# Editing a nanobody against an Mrr domain protein

The target is a type IV restriction endonuclease Mrr domain-containing protein from Actinomycetes, and the sequence used here may be just one domain of it.

Target sequence: MTESEVVAAFAAWLERDGWTIGPGPDRHLDLYATRADDRLHAEAKGATQDKGIDADILWGQILRRMGEFGMPGARYAVVVPDTVKWHALRVPAKVRTLLGIEVYLVAADGSVARADA

The site spans a target helix running through Ala8, Ala11, Ala12, Glu15 and Arg16, the stretch from Ile21 to Leu31 that follows it, and a separate loop around Asp109. The binder is a nanobody with three binding loops, CDR1, CDR2 and CDR3. Residues are numbered sequentially along each chain, not by an antibody scheme.

Starting nanobody: EVKLVESGGGLVQPGGSLRLSCAASGGTGIVLLTGWYRQTPGKQRDLVADINTTGGTEYGDSVKGRFTISRDNTKNTVYLQMNSLKPEDTAVYYCARFQLVRIGGGLNGIAYWGQGTQVTVSS

All structures and outcomes here come from computation, and none has been measured in an experiment. Each variant is made from the working design, meaning the best so far, and is compared with it.

## Asn52Leu and Asn108Val

The nanobody's Asn52, in CDR2, grazes target Arg16, while Asn108 in CDR3 rests on target Pro23. If they become leucine and valine respectively, does binding suffer?

Result: Yes, predicted binding suffers badly, and the working design stays. No reliable pose emerges, so neither edit can be singled out from this pair.

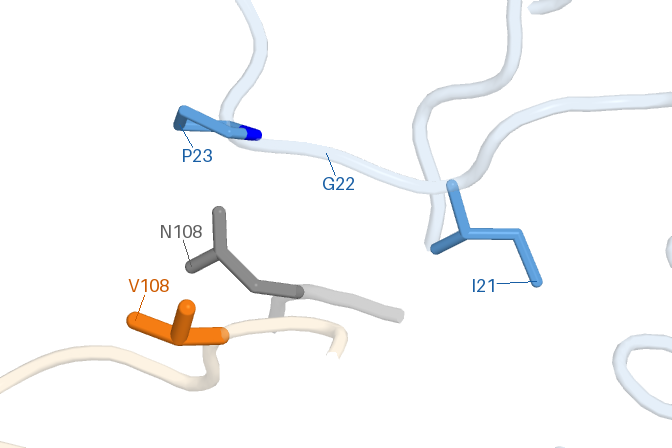
Asn108Val overlaid on the earlier design's pose, with the old side chain gray, the new one orange, and target Ile21, Gly22 and Pro23 blue. Throughout, dashed lines are the polar contacts of just the one model drawn; the text follows the consensus of the predictions, so the two can differ.

## Leu32Arg

Leu32 in CDR1 lies against target Ala8, Ala11 and Ala12. What does arginine here do to binding?

Result: Predicted binding is impaired, and leucine stays. The variant cannot be placed with confidence, but a patch of alanines probably offers a charged group little to make up for the water it sheds.

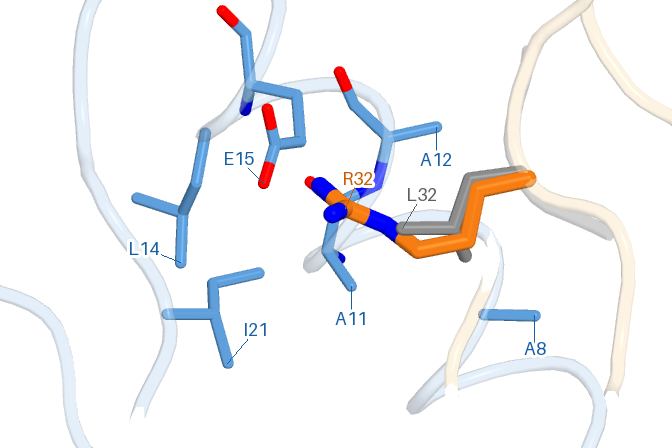
Leu32Arg overlaid on the earlier pose, near target Ala8, Ala11, Ala12 and Glu15.

## Phe98Arg

Phe98 in CDR3 only just reaches target Glu15. Does binding rise with arginine in its place?

Result: Yes, it is predicted to rise, and Phe98Arg enters the working design. Arg98 lies against Glu15 and forms a salt bridge with it. A long, positive side chain likely suits this carboxylate better than an uncharged ring does.

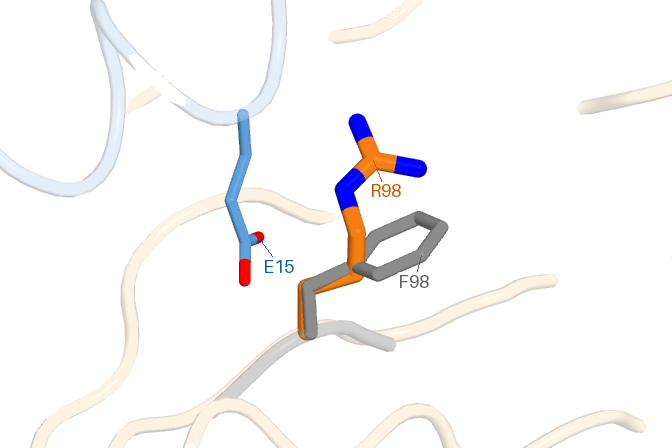
Phe98Arg beside target Glu15.

## Thr57Ile

Thr57 in CDR2 has marginal contact with target Arg16. Would isoleucine here cost any binding?

Result: No, modelled binding holds about steady, and the edit is not adopted. Ile57 also just brushes Arg16, so its extra nonpolar surface seems to go unused.

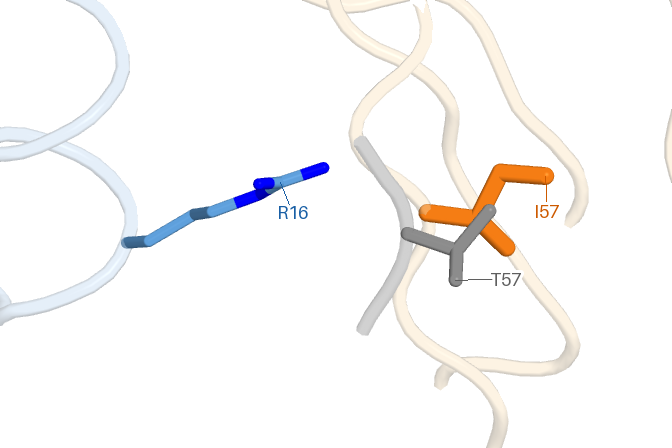
Thr57Ile beside target Arg16.

## Asn52Tyr

In the working design, Asn52 lightly touches target Arg16 and Asp109. How does binding fare with tyrosine?

Result: Computed binding is severely impaired, so asparagine remains. There is no dependable pose to inspect, though the ring may be too large for the space between the target's helix and loop.

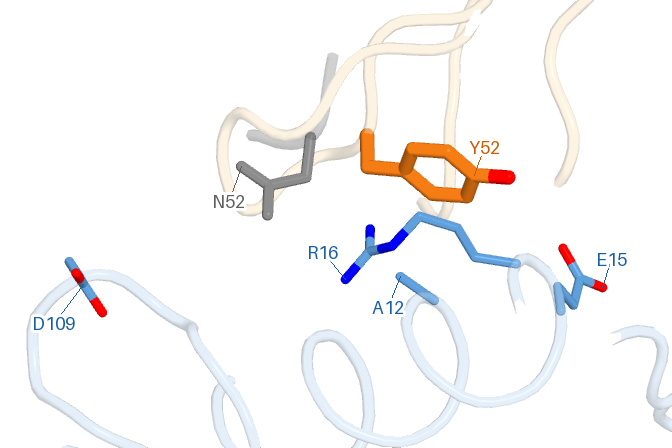
Asn52Tyr among target Ala12, Glu15, Arg16 and Asp109.

## Arg98Ala

The nanobody's Arg98 holds the salt bridge to target Glu15. Does binding rise when it is shortened to alanine?

Result: No, predicted binding falls steeply, and Arg98 is retained. The pose is uncertain, but a methyl group has neither arginine's reach nor its charge, which supports the idea that the pairing with Glu15 matters.

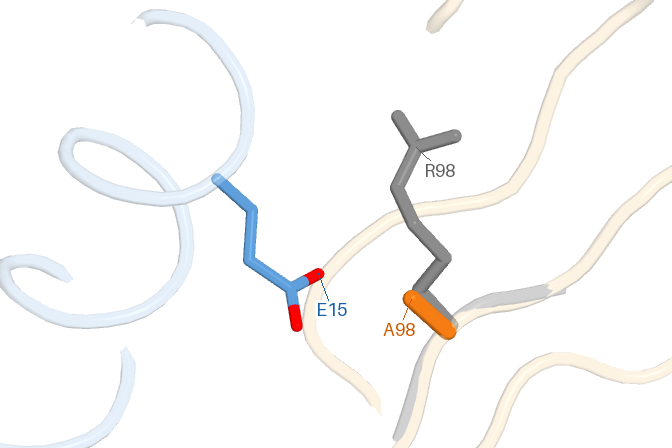
Arg98Ala overlaid on the earlier pose, with target Glu15.

## Leu107Tyr and Gly109Asn

In CDR3, Leu107 skims a target patch that includes Val7, Ile21 and Leu31, and Gly109 makes a backbone-to-backbone hydrogen bond with target Ile21. Would tyrosine at 107 and asparagine at 109 harm binding?

Result: Yes, binding is expected to suffer greatly, and both edits are left behind. No trustworthy pose results. Added bulk at either position could disturb the backbone pairing, but the two effects cannot be separated.

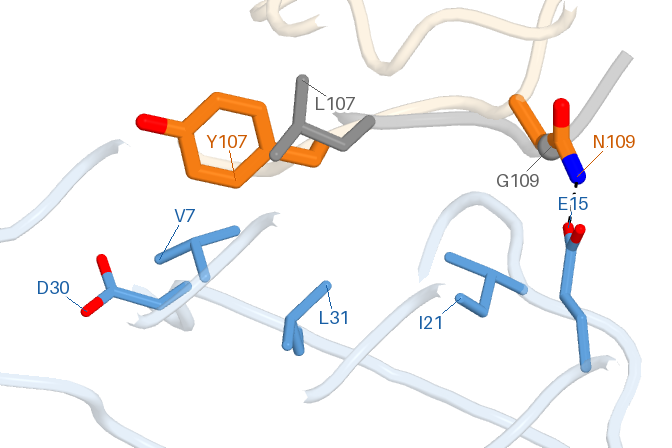
Leu107Tyr and Gly109Asn with target Val7, Glu15, Ile21, Asp30 and Leu31.

## Asp50Gln

Asp50 in CDR2 forms a salt bridge with target Arg16. What is the outcome with glutamine?

Result: Predicted binding is much weaker, and Asp50 stays. The complex has no convincing pose. Glutamine is longer and neutral, so losing the charge opposite Arg16 is a likely cause.

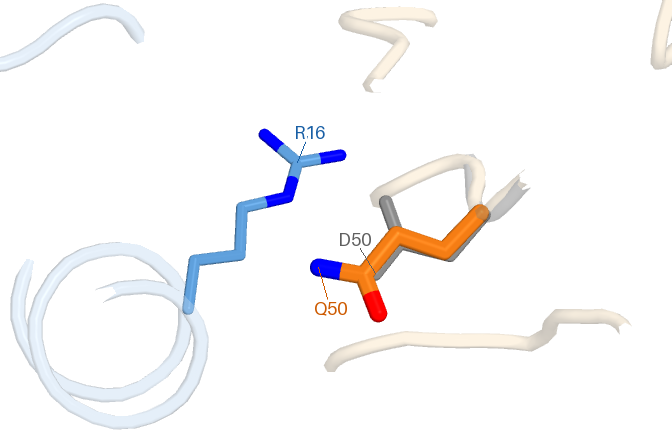
Asp50Gln overlaid on the earlier pose, with target Arg16.

## Gly106Tyr

Gly106 in CDR3 makes no consistent contact with the target. Does tyrosine here raise binding?

Result: Yes, modelled binding rises, and Gly106Tyr is carried forward. Tyr106 settles against target Pro23, Gly24 and Arg27, and its neighbour Leu107 now rests on target Leu31. The broad ring probably helps by covering loop surface that glycine leaves open.

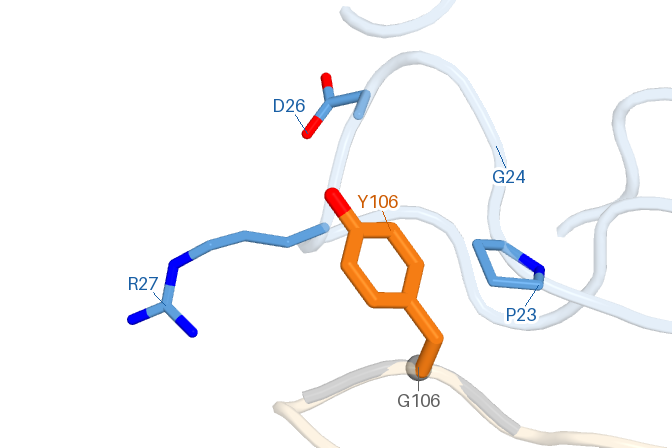
Gly106Tyr with target Pro23, Gly24, Asp26 and Arg27.

## Asn52Leu

The nanobody's Asn52 now sits just within reach of target Arg16, Asp109 and Gly110. If leucine replaces it with no other edit, does binding suffer?

Result: Yes, predicted binding suffers heavily, with no reliable pose, and the edit is dropped. It could by itself account for the earlier loss alongside Asn108Val. Since leucine and tyrosine both fare badly, the position appears to need a small polar side chain, however light its contacts look.

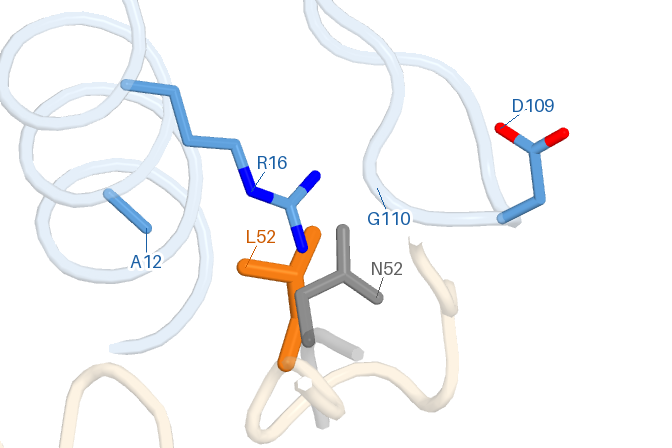
Asn52Leu among target Ala12, Arg16, Asp109 and Gly110.

## Thr54Leu

Thr54 in CDR2 leans on target Asp109 and hydrogen-bonds to the backbone of that residue and of Gly110. How does binding respond to leucine?

Result: Computed binding improves, and Thr54Leu joins the working design. Leu54 gives up those hydrogen bonds but lies against both residues, while the nanobody's Asn52 and the backbone of its Gly56 gain hydrogen bonds to the Asp109 backbone. CDR2 as a whole may be seated better.

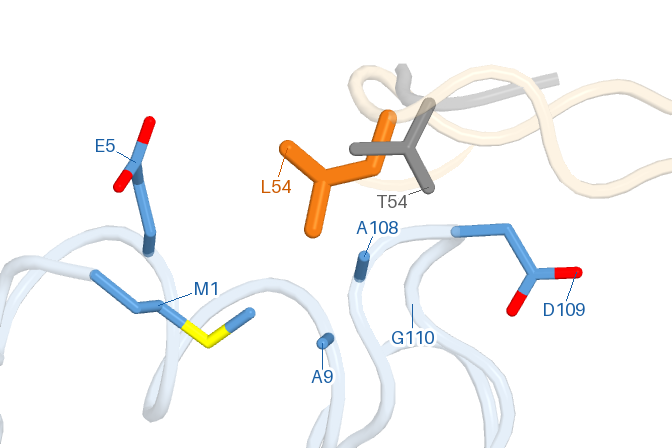
Thr54Leu with target Met1, Glu5, Asp109 and Gly110.

## Thr57Gln

The nanobody's Thr57 still only grazes target Arg16. Does binding rise with glutamine?

Result: No, the prediction stays essentially flat, and threonine is kept. Gln57 makes the same faint contact. With isoleucine also neutral, this side chain seems to contribute little.

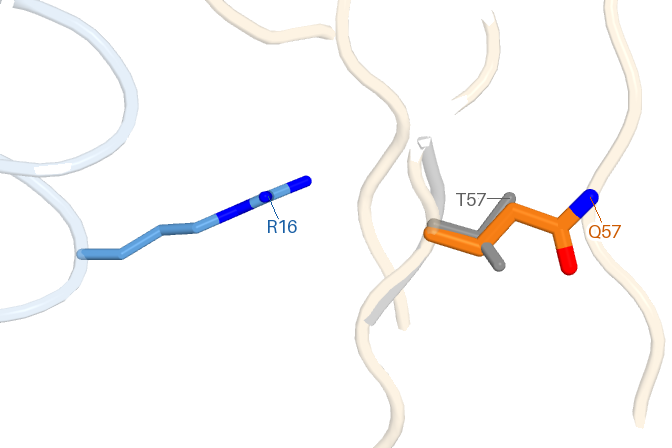
Thr57Gln beside target Arg16.

## Asp50Gly and Tyr106Leu

The nanobody's Asp50 pairs with target Arg16, and its Tyr106 covers target Pro23, Gly24 and Arg27. Would glycine at 50 and leucine at 106 weaken binding?

Result: Yes, predicted binding weakens drastically, no pose is dependable, and neither edit is kept. Given Asp50Gln, losing the salt bridge may be enough to explain this, while the share of Tyr106Leu is unknown.

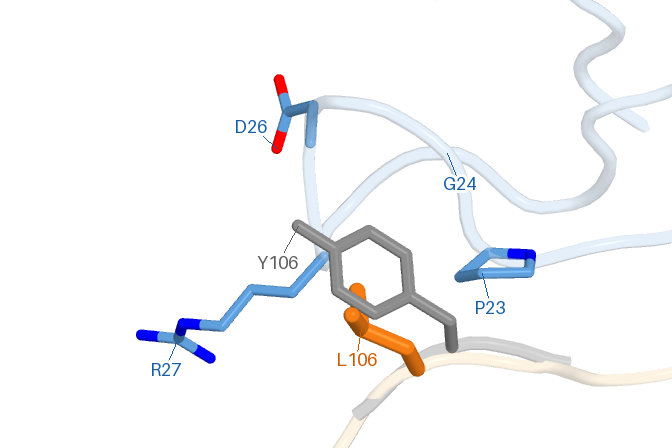
Tyr106Leu with target Pro23, Gly24, Asp26 and Arg27.

## Leu32Phe

Leu32 in CDR1 covers target Ala8, Ala11 and Ala12. What becomes of binding with phenylalanine?

Result: Modelled binding is about unchanged, so leucine remains. Phe32 keeps the alanines and also reaches target Glu15 and Ile21. The nanobody's Leu100 trades target Ile21 for Leu31, and its Leu54 gains target Met1 and Glu5. The patch seems to tolerate a larger nonpolar group, but the added contacts bring no clear benefit.

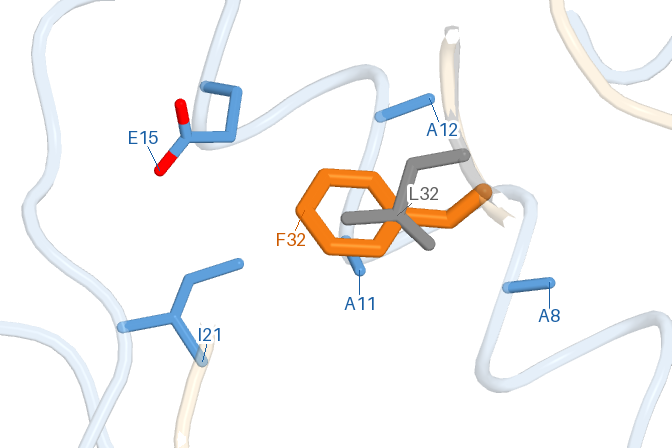
Leu32Phe with target Ala8, Ala11, Ala12, Glu15 and Ile21.

## Leu32Gly and Gly109Arg

The nanobody's Leu32 sits on the alanine patch, and its Gly109 pairs with the backbone of target Ile21. Does binding rise with glycine at 32 and arginine at 109?

Result: No, it is predicted to fall, and the working design stands. Arg109 touches target Ile21 and forms a salt bridge with Glu15, but the backbone bond is gone. Gly32 has no lasting contact, and the nanobody's Leu100 loses Ile21. These losses apparently outweigh both the bridge and new contacts elsewhere with target Met1, Ser4 and Ala8, though neither edit is isolated.

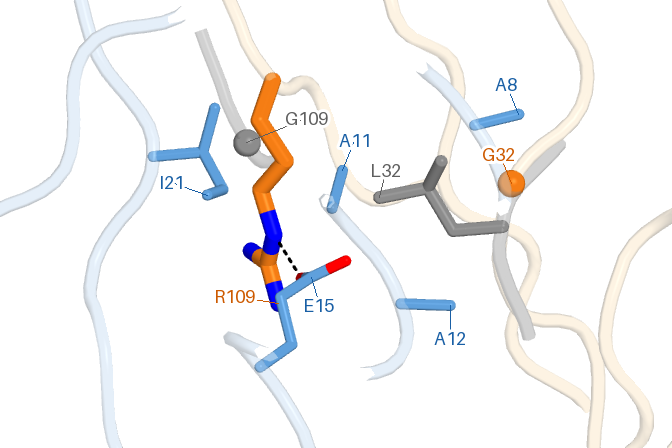
Gly109Arg and Leu32Gly with target Ala8, Ala11, Ala12, Glu15 and Ile21.

## Tyr106Phe

Tyr106 in CDR3 rests on target Pro23, Gly24 and Arg27. If it becomes phenylalanine, does binding suffer?

Result: No, computed binding holds roughly level, and tyrosine stays. Phe106 meets the same residues, suggesting that the ring does the work and the hydroxyl adds little.

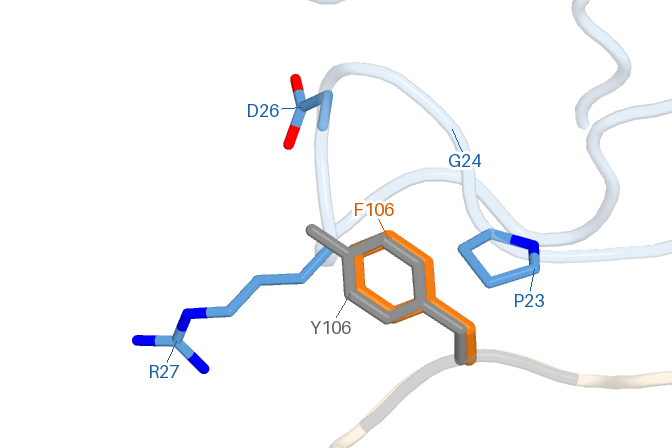
Tyr106Phe with target Pro23, Gly24, Asp26 and Arg27.

## Leu54Arg and Tyr106Asn

The nanobody's Leu54 lies on target Asp109 and Gly110, and its Tyr106 on target Pro23, Gly24 and Arg27. How does binding fare with arginine at 54 and asparagine at 106?

Result: Predicted binding is impaired, and both edits are set aside. Arg54 keeps leucine's contacts and adds target Met1, a salt bridge with Glu5 and a hydrogen bond to the Ala108 backbone. Asn106 still touches Pro23 and Gly24 and bonds to the latter's backbone, but loses Arg27. The new polar bonds may not repay the loss of nonpolar packing, and either edit could be responsible.

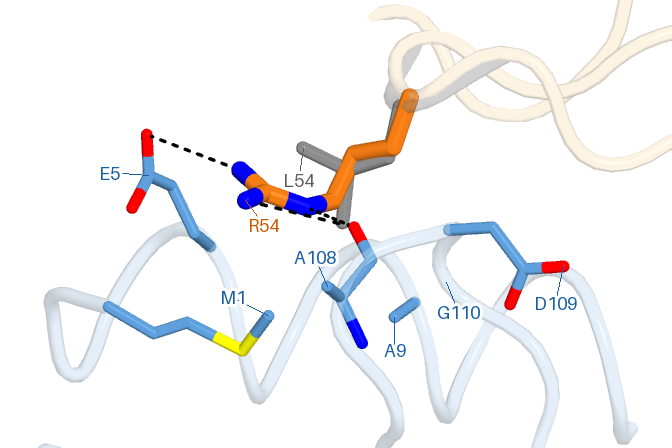
Leu54Arg with target Met1, Glu5, Ala108, Asp109 and Gly110.

## Leu32Ile and Gly56Asn

Leu32 in CDR1 contacts target Ala8, Ala11 and Ala12, while Gly56 in CDR2 uses its backbone to hydrogen-bond with target Arg16 and Asp109. Does binding rise with isoleucine at 32 and asparagine at 56?

Result: Yes, predicted binding rises, and both edits are adopted. Ile32 keeps the alanines and adds target Glu15. Asn56 preserves the backbone bonds, adds a side-chain hydrogen bond to Arg16 and touches target Gly110. The nanobody's Asn52 shifts its bond from the Asp109 backbone to that of Gly110, and its Leu54 leaves Asp109. The gain could come from a closer fit on the helix, a firmer hold on Arg16, or both.

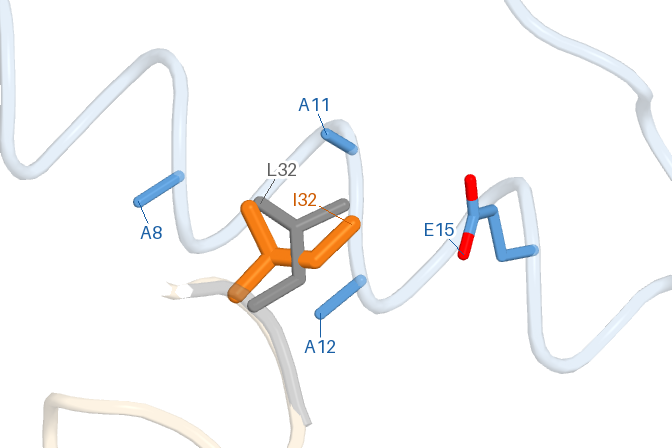
Leu32Ile with target Ala8, Ala11, Ala12 and Glu15.

## The resulting design

The best design overall carries Leu32Ile, Thr54Leu, Gly56Asn, Phe98Arg and Gly106Tyr. It is predicted to bind far better than the starting nanobody, and its interface is modelled with confidence.

Final nanobody: EVKLVESGGGLVQPGGSLRLSCAASGGTGIVILTGWYRQTPGKQRDLVADINTLGNTEYGDSVKGRFTISRDNTKNTVYLQMNSLKPEDTAVYYCARRQLVRIGGYLNGIAYWGQGTQVTVSS

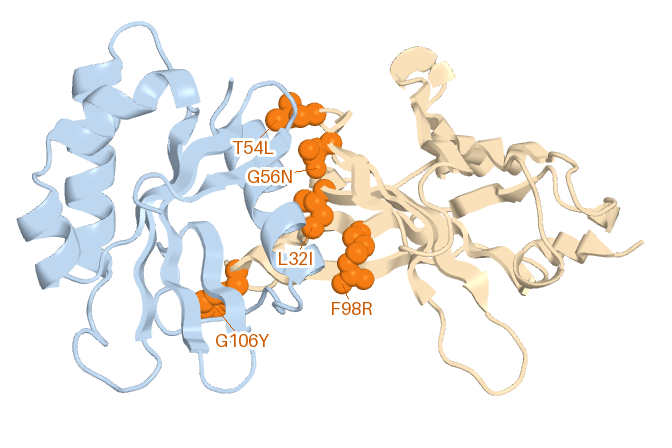
The whole final complex, with the target pale blue, the nanobody pale orange and the side chains that differ from the start as orange spheres.

## What does this target want from a binder?

On the target helix, the predictions favor nonpolar cover for the alanines, supplied by the nanobody's Ile32, Leu33 and Leu100. Leucine and phenylalanine also serve at position 32. The helix's charged residues call for opposite charges: Arg98 for target Glu15, and Asp50 for target Arg16, joined by the nanobody's Glu58, which no variant tests.

At the target's Asp109 and Gly110, the predictions favor a CDR2 with small, polar Asn52, nonpolar Leu54 and hydrogen-bonding Asn56, the last assessed only together with Ile32. Position 57 accepts both substitutes tried. In CDR3 they favor an aromatic ring at 106 over target Pro23, Gly24 and Arg27, Leu107 against target Leu31, and Gly109 paired with the backbone of target Ile21.

They argue against removing the charge at nanobody position 50 or 98, enlarging Asn52, or placing arginine on the alanine patch. Paired edits also suggest caution about stripping the side chain from position 32 or replacing Gly109. A new salt bridge is no assurance of better predicted binding when existing packing or a backbone bond is lost along with it.